Mutating a nanobody against a phage tail protein

The target was a phage tail protein from a Caulobacteraceae bacterium, possibly a single domain of it: MNLASKILAIKLKEETMSVPEWDAIIGIREMNVEQRLRFAEDAKKWPAVAMVRLLITCAFDPETGKPLFEQAHHDSLLQQPGAVVDRIVTEICRISGLGTAESEAAEKN

The starting nanobody, numbered sequentially along its chain, was: QVQLQESGGGLVQPGGSLRLSCAASGSSISDYVLGWYRQPPGKQREWVATIFMERLRMYADSVKGRFAISRDNAKNTVYLQMNDLKPEDTAVYYCNASRGYSRSWGQGTQVTVSS

Co-folded model of the target and the binder:
């Protein structure tokens, strides 16, 4: 087997998480390279927009495997409680390798 | 609408440290995503760091490992600890609070890193 083909067949990480405020269990998926770059770019201009776009991109319905939200939901998601959306985004970032360990070390400073 | 006021800027030698504070009034910061931006002389304002409500933190590549953003919701204040400062960190530093479509900016504090 070609090494490049083996590498490119590796799937993005997925987990489920409970969101009690929504009475739901949702799927979350690791960001790919393009999505991570877009999230970083959005976050430096419009953090709230960055959170919502990441949610649309990386949250899925665990029963169907399809995206949980669509671009049409963007403005409605901006009206959701910020702490709930923030918690979900934090978990997506964690599985994407944007861990809290670096943040915790800096916080002690 | 939240009002923001930065403080803690000054003149520091390369390798030195400063801690910026941004005091908020008019609203609690607990519902805001908070950030620091800077405008170097003759350049456009650029992003430095963001802290989300659940304390996820993001940093510009140029400051990772040297700068630390934090928030104290009880004191209604956001901080930027700046270590190992370099001449290229010279800029006016602005804090920002974002909620939904709303963004509020402080007036800025000057940081100068010069030997």

All structures and outcomes described here were predicted by computation, and none was measured.

Round 1 changed threonine 50 to serine and leucine 56 to isoleucine, both in the nanobody's CDR2. Predicted binding was reduced. Thr50 had only grazed the target's Ala43, while Leu56 had packed against its Cys93. The variant could not be placed reliably on the target, so neither mutation could be singled out, and the starting design remained the parent.

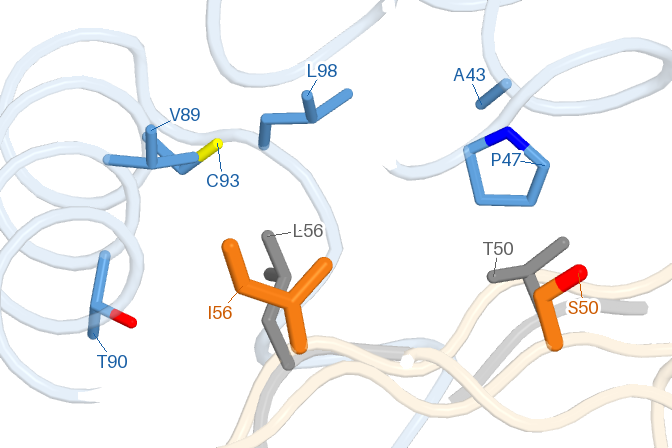
Threonine 50 to serine and leucine 56 to isoleucine near the target's Ala43 and Cys93, with old side chains gray, new ones orange and target residues blue. In every panel, a dashed line is a polar contact in that particular model; the text follows the consensus of the predictions, so the two can differ.

Round 2 paired leucine 56 to isoleucine with tyrosine 59 to tryptophan, which was expected to hurt binding. Tyr59 had made only slight contact with the target's Ala106, and again no dependable pose emerged. The mutation common to both rounds suggested that isoleucine, branching close to the backbone, fitted poorly beside the target's Cys93.

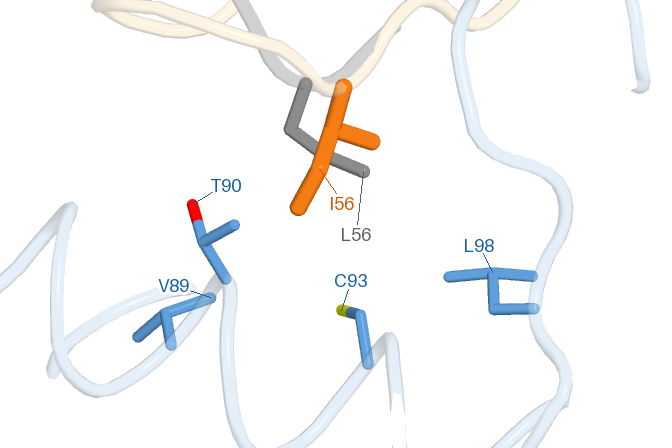
Leucine 56 to isoleucine beside the target's Val89, Thr90, Cys93 and Leu98.

Round 3 combined valine 33 to phenylalanine, phenylalanine 52 to isoleucine, serine 98 to tyrosine and arginine 103 to valine. Predicted binding fell. The first three positions, one from each CDR, had converged on the target's Pro47, and Arg103 had hydrogen-bonded to the backbone of its Lys45. Two new rings may have crowded the proline, though the pose was too uncertain to tell.

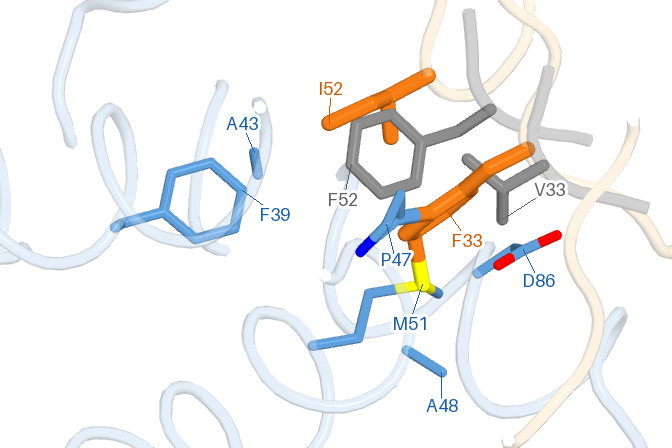
Phenylalanine 52 to isoleucine and valine 33 to phenylalanine around the target's Pro47 and Met51.

Round 4 changed glutamate 54 to leucine and methionine 58 to leucine in CDR2. Predicted binding improved, and the variant became the parent. Leu54 packed on the target's Asp86 and Arg87 as glutamate had, though without its backbone hydrogen bond to Asp86. Leu58 lay against the target's Leu98, whereas methionine had covered Phe39, Ala40 and Ala43. Removing a negative charge beside Asp86 may have helped, but the two mutations were not tested separately.

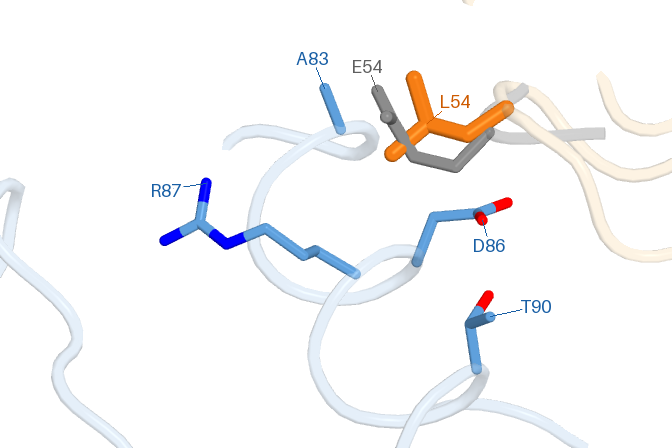
Glutamate 54 to leucine beside the target's Ala83, Asp86, Arg87 and Thr90.

In round 5, the mutations were arginine 55 to isoleucine, leucine 56 to phenylalanine, tyrosine 101 to phenylalanine and arginine 103 to glutamate. They were expected to reduce affinity greatly. In the parent, Arg55 had formed a salt bridge with the target's Glu107, Tyr101 had packed on its Val49 and Leu78, and Arg103 had bonded to its Lys45 backbone. No credible pose remained, perhaps because neither isoleucine nor glutamate could replace those arginine interactions.

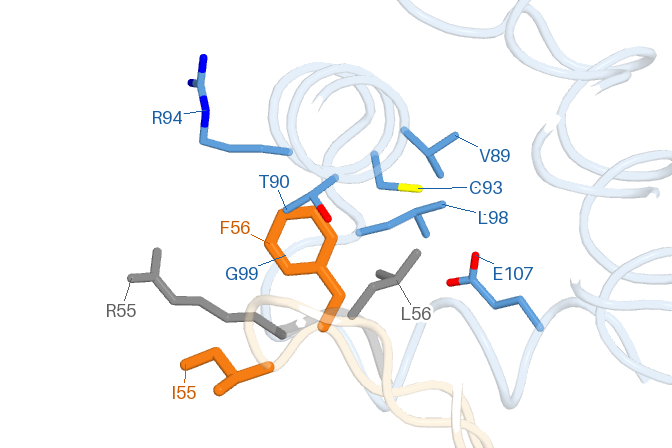
Leucine 56 to phenylalanine and arginine 55 to isoleucine near the target's Cys93 and Glu107.

Round 6 brought leucine 54 to isoleucine, arginine 57 to glycine, serine 98 to alanine and tyrosine 101 to arginine. Predicted binding dropped sharply, and the pose was unresolved. Glycine removed the side chain with which Arg57 had paired with the target's Glu107, and Arg101 put a charge where a ring had met the target's nonpolar Val49 and Leu78. Either could have been costly.

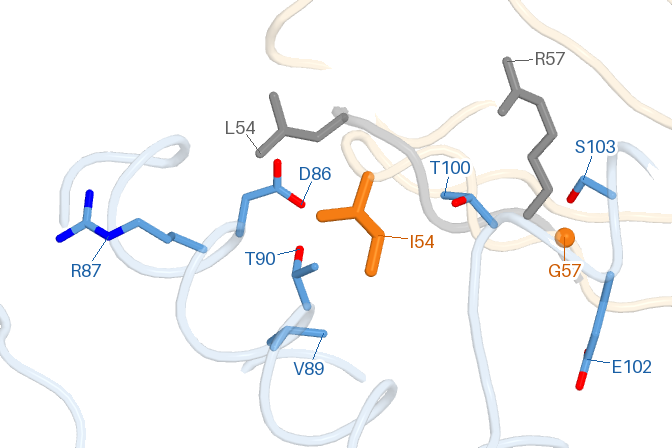
Leucine 54 to isoleucine and arginine 57 to glycine near the target's Asp86, Arg87 and Glu102.

Round 7 changed only arginine 57 to tyrosine, and this was expected to reduce affinity. Arginine's salt bridge to the target's Glu107 and its packing on Glu102 gave way to a contact with Glu104. The nanobody shifted, and its Tyr101 left the target's Val49. A neutral ring appeared to be a poor substitute for a positive charge along this acidic stretch.

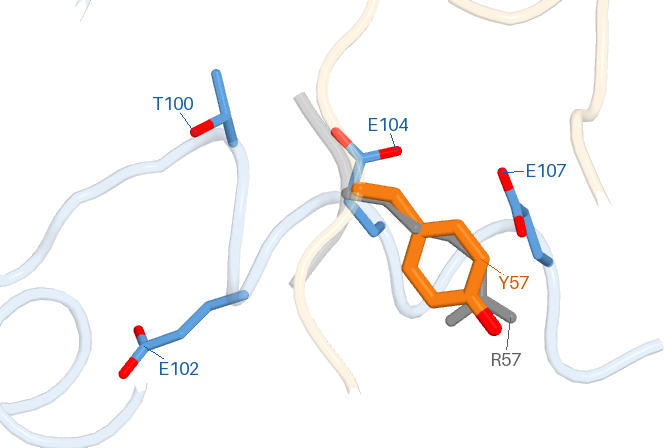
Arginine 57 to tyrosine among the target's Glu102, Glu104 and Glu107.

Round 8 joined leucine 54 to isoleucine with arginine 103 to valine, and predicted binding was reduced. Leu54 had rested on the target's Asp86 and Arg87, while Arg103 had reached its Lys45 and Trp46. Valine's side chain cannot donate a hydrogen bond to the Lys45 backbone, a plausible cost that could not be checked without a reliable pose.

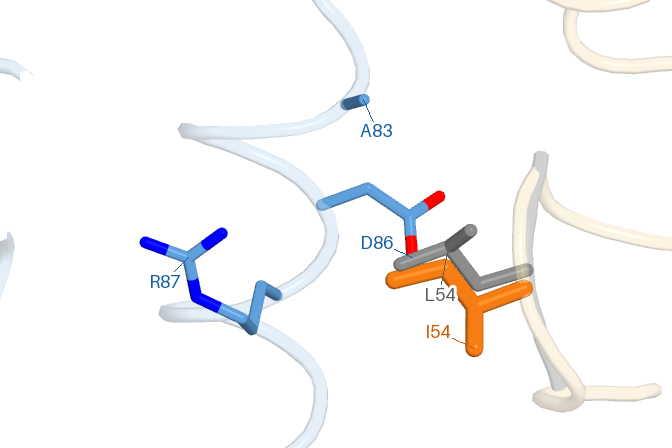
Leucine 54 to isoleucine against the target's Ala83, Asp86 and Arg87.

Round 9 changed valine 33 to glycine in CDR1 and arginine 103 to glutamine in CDR3. The pair was expected to enhance affinity and was carried forward. Gln103 kept the hydrogen bond to the target's Lys45 backbone with less packing, so the bond evidently needed no positive charge. Gly33 scarcely reached the target's Pro47, and the pose moved. The nanobody's Thr50 gained contact with that proline and a hydrogen bond to the target's Ala43 backbone, and its Phe52 met the target's Phe39, while packing by Met53, Leu54 and Ser98 thinned.

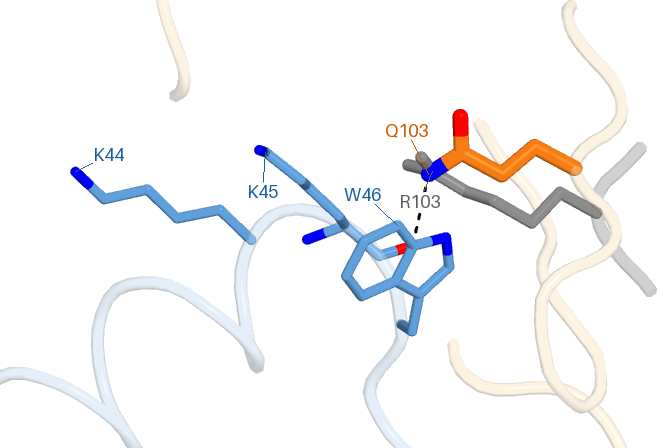
Arginine 103 to glutamine beside the target's Lys44, Lys45 and Trp46.

Round 10 made one mutation, leucine 56 to tryptophan, which was expected to hurt binding badly. Leucine had packed on the target's Cys93, whereas tryptophan yielded no trustworthy pose. Taken with the isoleucine and phenylalanine variants, this suggested a hydrophobic site that was selective for leucine's size and shape.

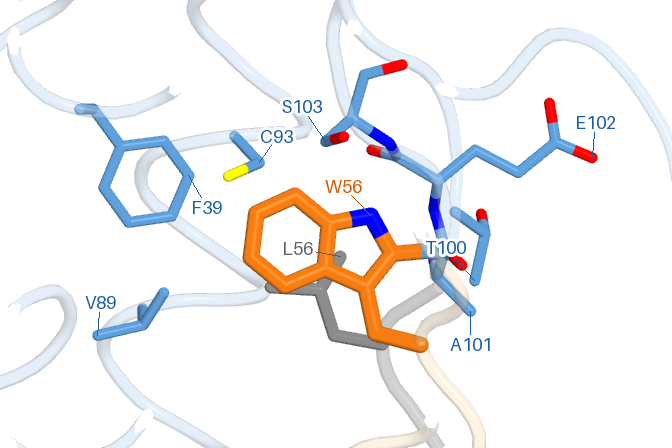
Leucine 56 to tryptophan near the target's Phe39, Val89 and Cys93.

For round 11, the mutations were arginine 57 to leucine and serine 98 to asparagine. Predicted binding was much reduced. Ser98 had only brushed the target's Lys45, Trp46 and Pro47, but Arg57 had held the salt bridge to its Glu107. The variant's pose was uncertain, and round 7 made the lost charge the likelier cause.

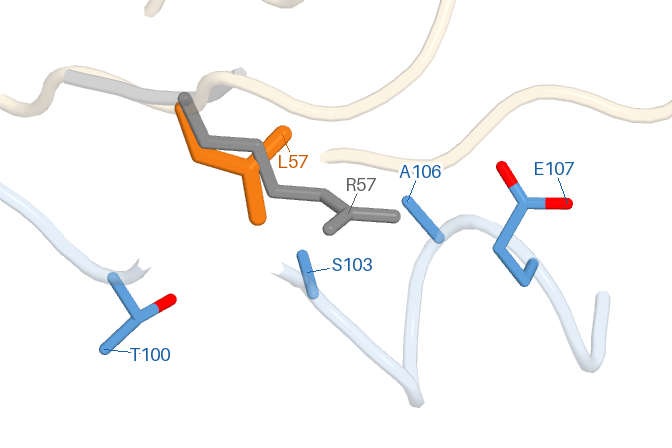
Arginine 57 to leucine near the target's Ser103 and Glu107.

Round 12 combined arginine 55 to tryptophan, arginine 57 to lysine, serine 98 to lysine and glycine 100 to valine. A large loss of affinity was predicted, with no convincing pose. Of the four original residues, only Arg57 had made a firm contact, to the target's Glu107. Lysine preserved its charge, but bulk added at the other three positions could have masked whether that was enough.

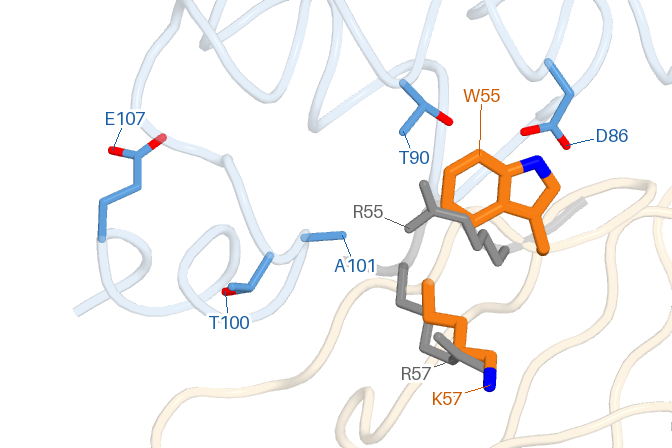
Arginine 57 to lysine and arginine 55 to tryptophan near the target's Asp86 and Glu107.

Round 13 changed aspartate 31 to asparagine and arginine 57 to leucine, and was expected to reduce affinity steeply. Position 31 in CDR1 had no lasting target contact in either form. Leu57 gave up the salt bridge to the target's Glu107 and merely grazed its Lys108. The nanobody's Leu56 gained the target's Phe39, but Leu58 and Tyr59 lost their packing, suggesting that Arg57 had helped position its neighbors.

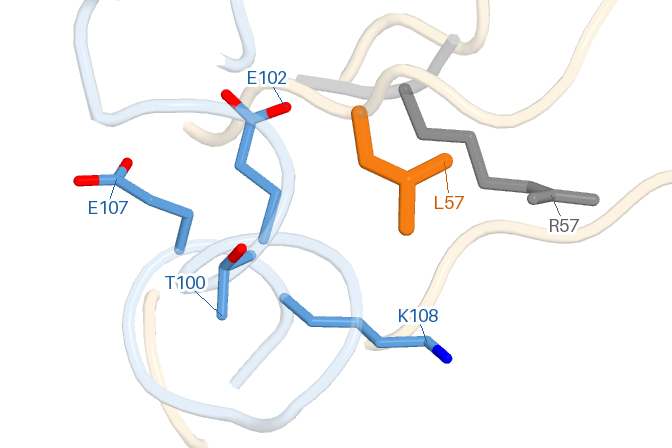
Arginine 57 to leucine near the target's Glu102, Glu107 and Lys108.

Round 14 brought leucine 54 to isoleucine, arginine 55 to glycine, arginine 57 to asparagine and serine 98 to glycine. Predicted binding was far weaker. The parent's Leu54 had packed on the target's Asp86 and bonded to it through the backbone, while Arg57 had paired with the target's Glu107. Losing that pairing and making the loops more flexible may have contributed, but no pose was firm enough to show it.

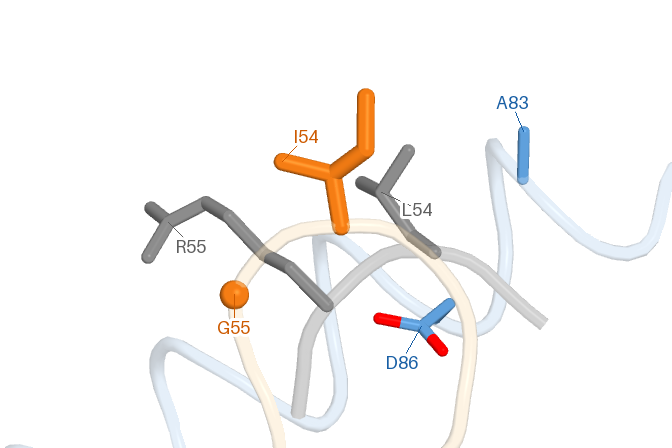
Leucine 54 to isoleucine and arginine 55 to glycine near the target's Ala83 and Asp86, with the variant laid onto the parent's pose.

Round 15 changed glycine 33 to valine, methionine 53 to glutamine, serine 98 to asparagine and arginine 99 to lysine. Predicted binding improved, giving a new parent. The restored Val33 packed on the target's Pro47 and Ala48. Asn98, previously a barely engaged serine, packed on the same proline and hydrogen-bonded to the Ala48 backbone, while Lys99 hardly made contact. Gln53 lost methionine's packing on the target's Ala48 but kept Met51, Gly82 and the backbone bond to Asp86.

Elsewhere, the nanobody's Asp31 and Arg55 gained hydrogen bonds to the target's Gly82 and Asp86, respectively, and its Thr50 and Phe52 released the target's Ala43. The new hydrogen bonds may have outweighed the losses, although no one mutation could be credited.

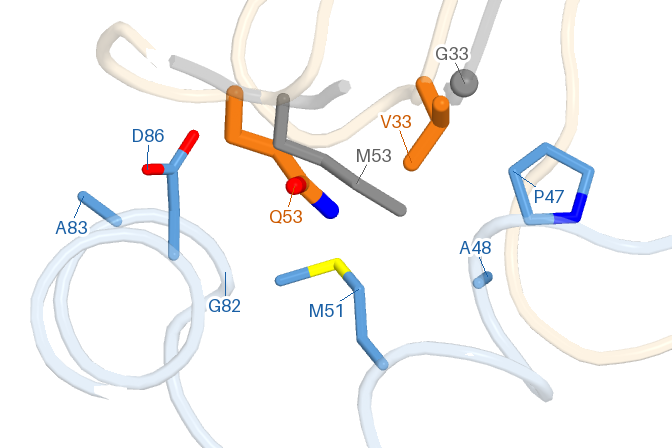
Methionine 53 to glutamine and glycine 33 to valine near the target's Pro47, Ala48, Met51, Gly82 and Asp86.

Round 16 paired valine 33 to serine with glycine 100 to arginine, which was expected to hurt binding considerably. Ser33 kept the target's Pro47 but lost Ala48. Arg100 packed on the target's Gln79, where glycine had lightly touched Trp46, Ala48, Val49 and Leu78. The new hydrogen bonds from the nanobody's Asp31 and Arg55 disappeared. Since even glycine had been tolerated at position 33, the added bulk at 100 was the stronger suspect.

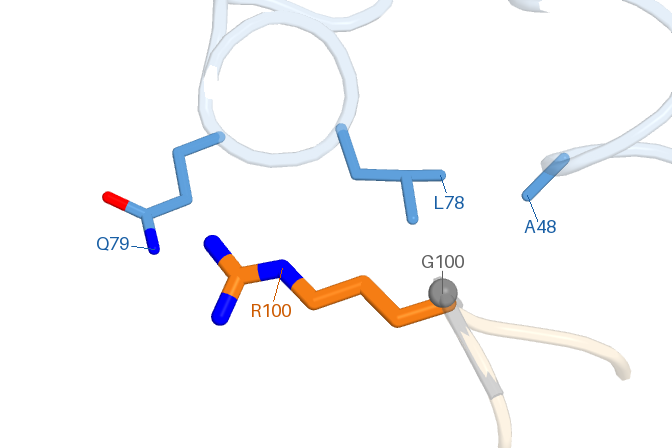
Glycine 100 to arginine near the target's Ala48, Leu78 and Gln79.

Round 17 changed phenylalanine 52 to glycine alone. It was expected to enhance affinity, and the variant became the parent. The ring had packed on the target's Pro47 and Met51, whereas glycine only skimmed its Asp86. The nanobody's Leu56 now reached Met51, and Gln53 lost that contact. Removing the ring may have let CDR2 settle more favorably despite the packing it gave up.

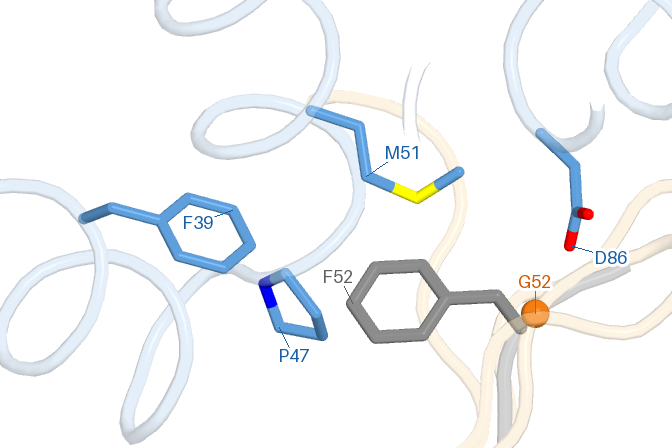
Phenylalanine 52 to glycine among the target's Phe39, Pro47, Met51 and Asp86.

Round 18 combined leucine 58 to tyrosine with glycine 100 to alanine. Predicted binding was strongly reduced, and the complex could not be modelled with confidence. Leu58 had packed on the target's Phe39, and Gly100 had skirted its Trp46, Ala48, Val49 and Leu78. Both mutations added volume, and either site may have lacked room.

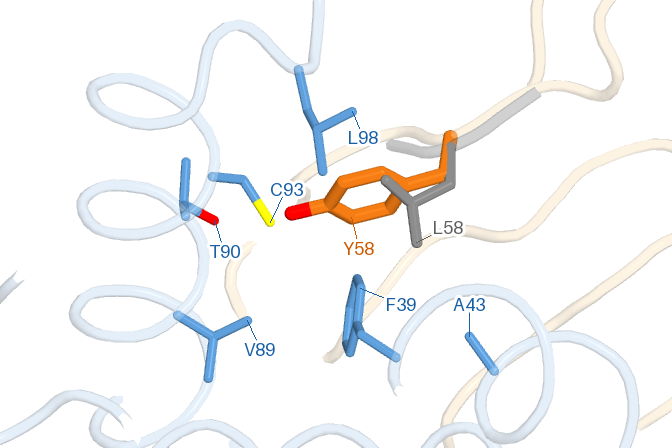
Leucine 58 to tyrosine near the target's Phe39, Ala43 and Leu98, with the variant laid onto the parent's pose.

Round 19 changed tyrosine 59 to methionine in CDR2, and predicted binding was essentially unchanged. Neither side chain touched the target consistently, which probably explained the indifference. The parent was kept.

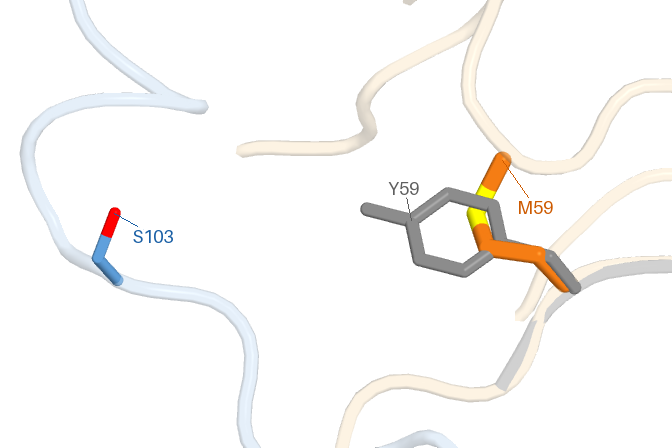
Tyrosine 59 to methionine, shown with the target's Ser103.

The best design was the round 17 variant, which had a confidently modelled interface and far better predicted binding than the start. It carried Gly52, Gln53, Leu54, Leu58, Asn98, Lys99 and Gln103, with position 33 back at valine.

Its sequence was: QVQLQESGGGLVQPGGSLRLSCAASGSSISDYVLGWYRQPPGKQREWVATIGQLRLRLYADSVKGRFAISRDNAKNTVYLQMNDLKPEDTAVYYCNANKGYSQSWGQGTQVTVSS

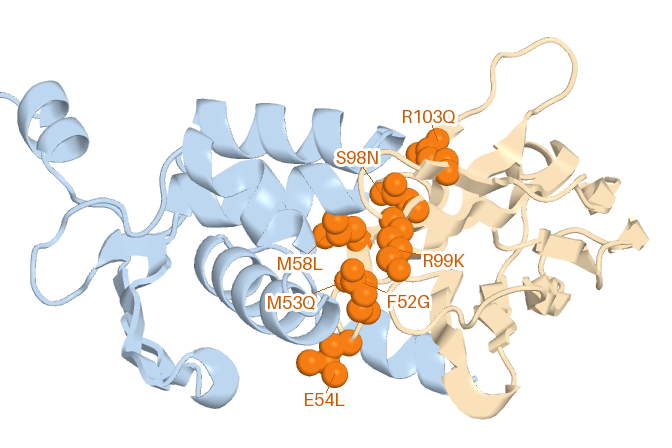
The final complex, with the target pale blue, the nanobody pale orange and side chains that differ from the start as orange spheres.

The predictions favored a CDR2 whose backbone, from position 53 to 56, hydrogen-bonded to the target's Asp86. Glycine was preferred to phenylalanine at 52. Leucines supplied much of the packing: the nanobody's Leu54 on the target's Ala83, Asp86 and Arg87, Leu56 on its Met51 and Val89, and Leu58 on its Phe39.

Around the target's Pro47, the predictions favored modest side chains, namely the nanobody's Val33, Thr50 and Asn98. Exposed target backbone suited hydrogen-bond donors, with the nanobody's Tyr37 bonding to Lys44, Gln103 to Lys45 and Asn98 to Ala48. The nanobody's aromatic Trp47 covered the target's Lys44, and its Tyr101 covered the target's Val49, His74 and Leu78.

The predictions disfavored tryptophan at nanobody position 56 and tyrosine at 57, each tested alone. Every variant that replaced Arg57 fared worse, although its salt bridge was not among the final design's steady contacts. Isoleucine at 54 or 56, valine or glutamate at 103, and anything larger than glycine at 100 also looked best avoided, with less certainty because they always came with other mutations.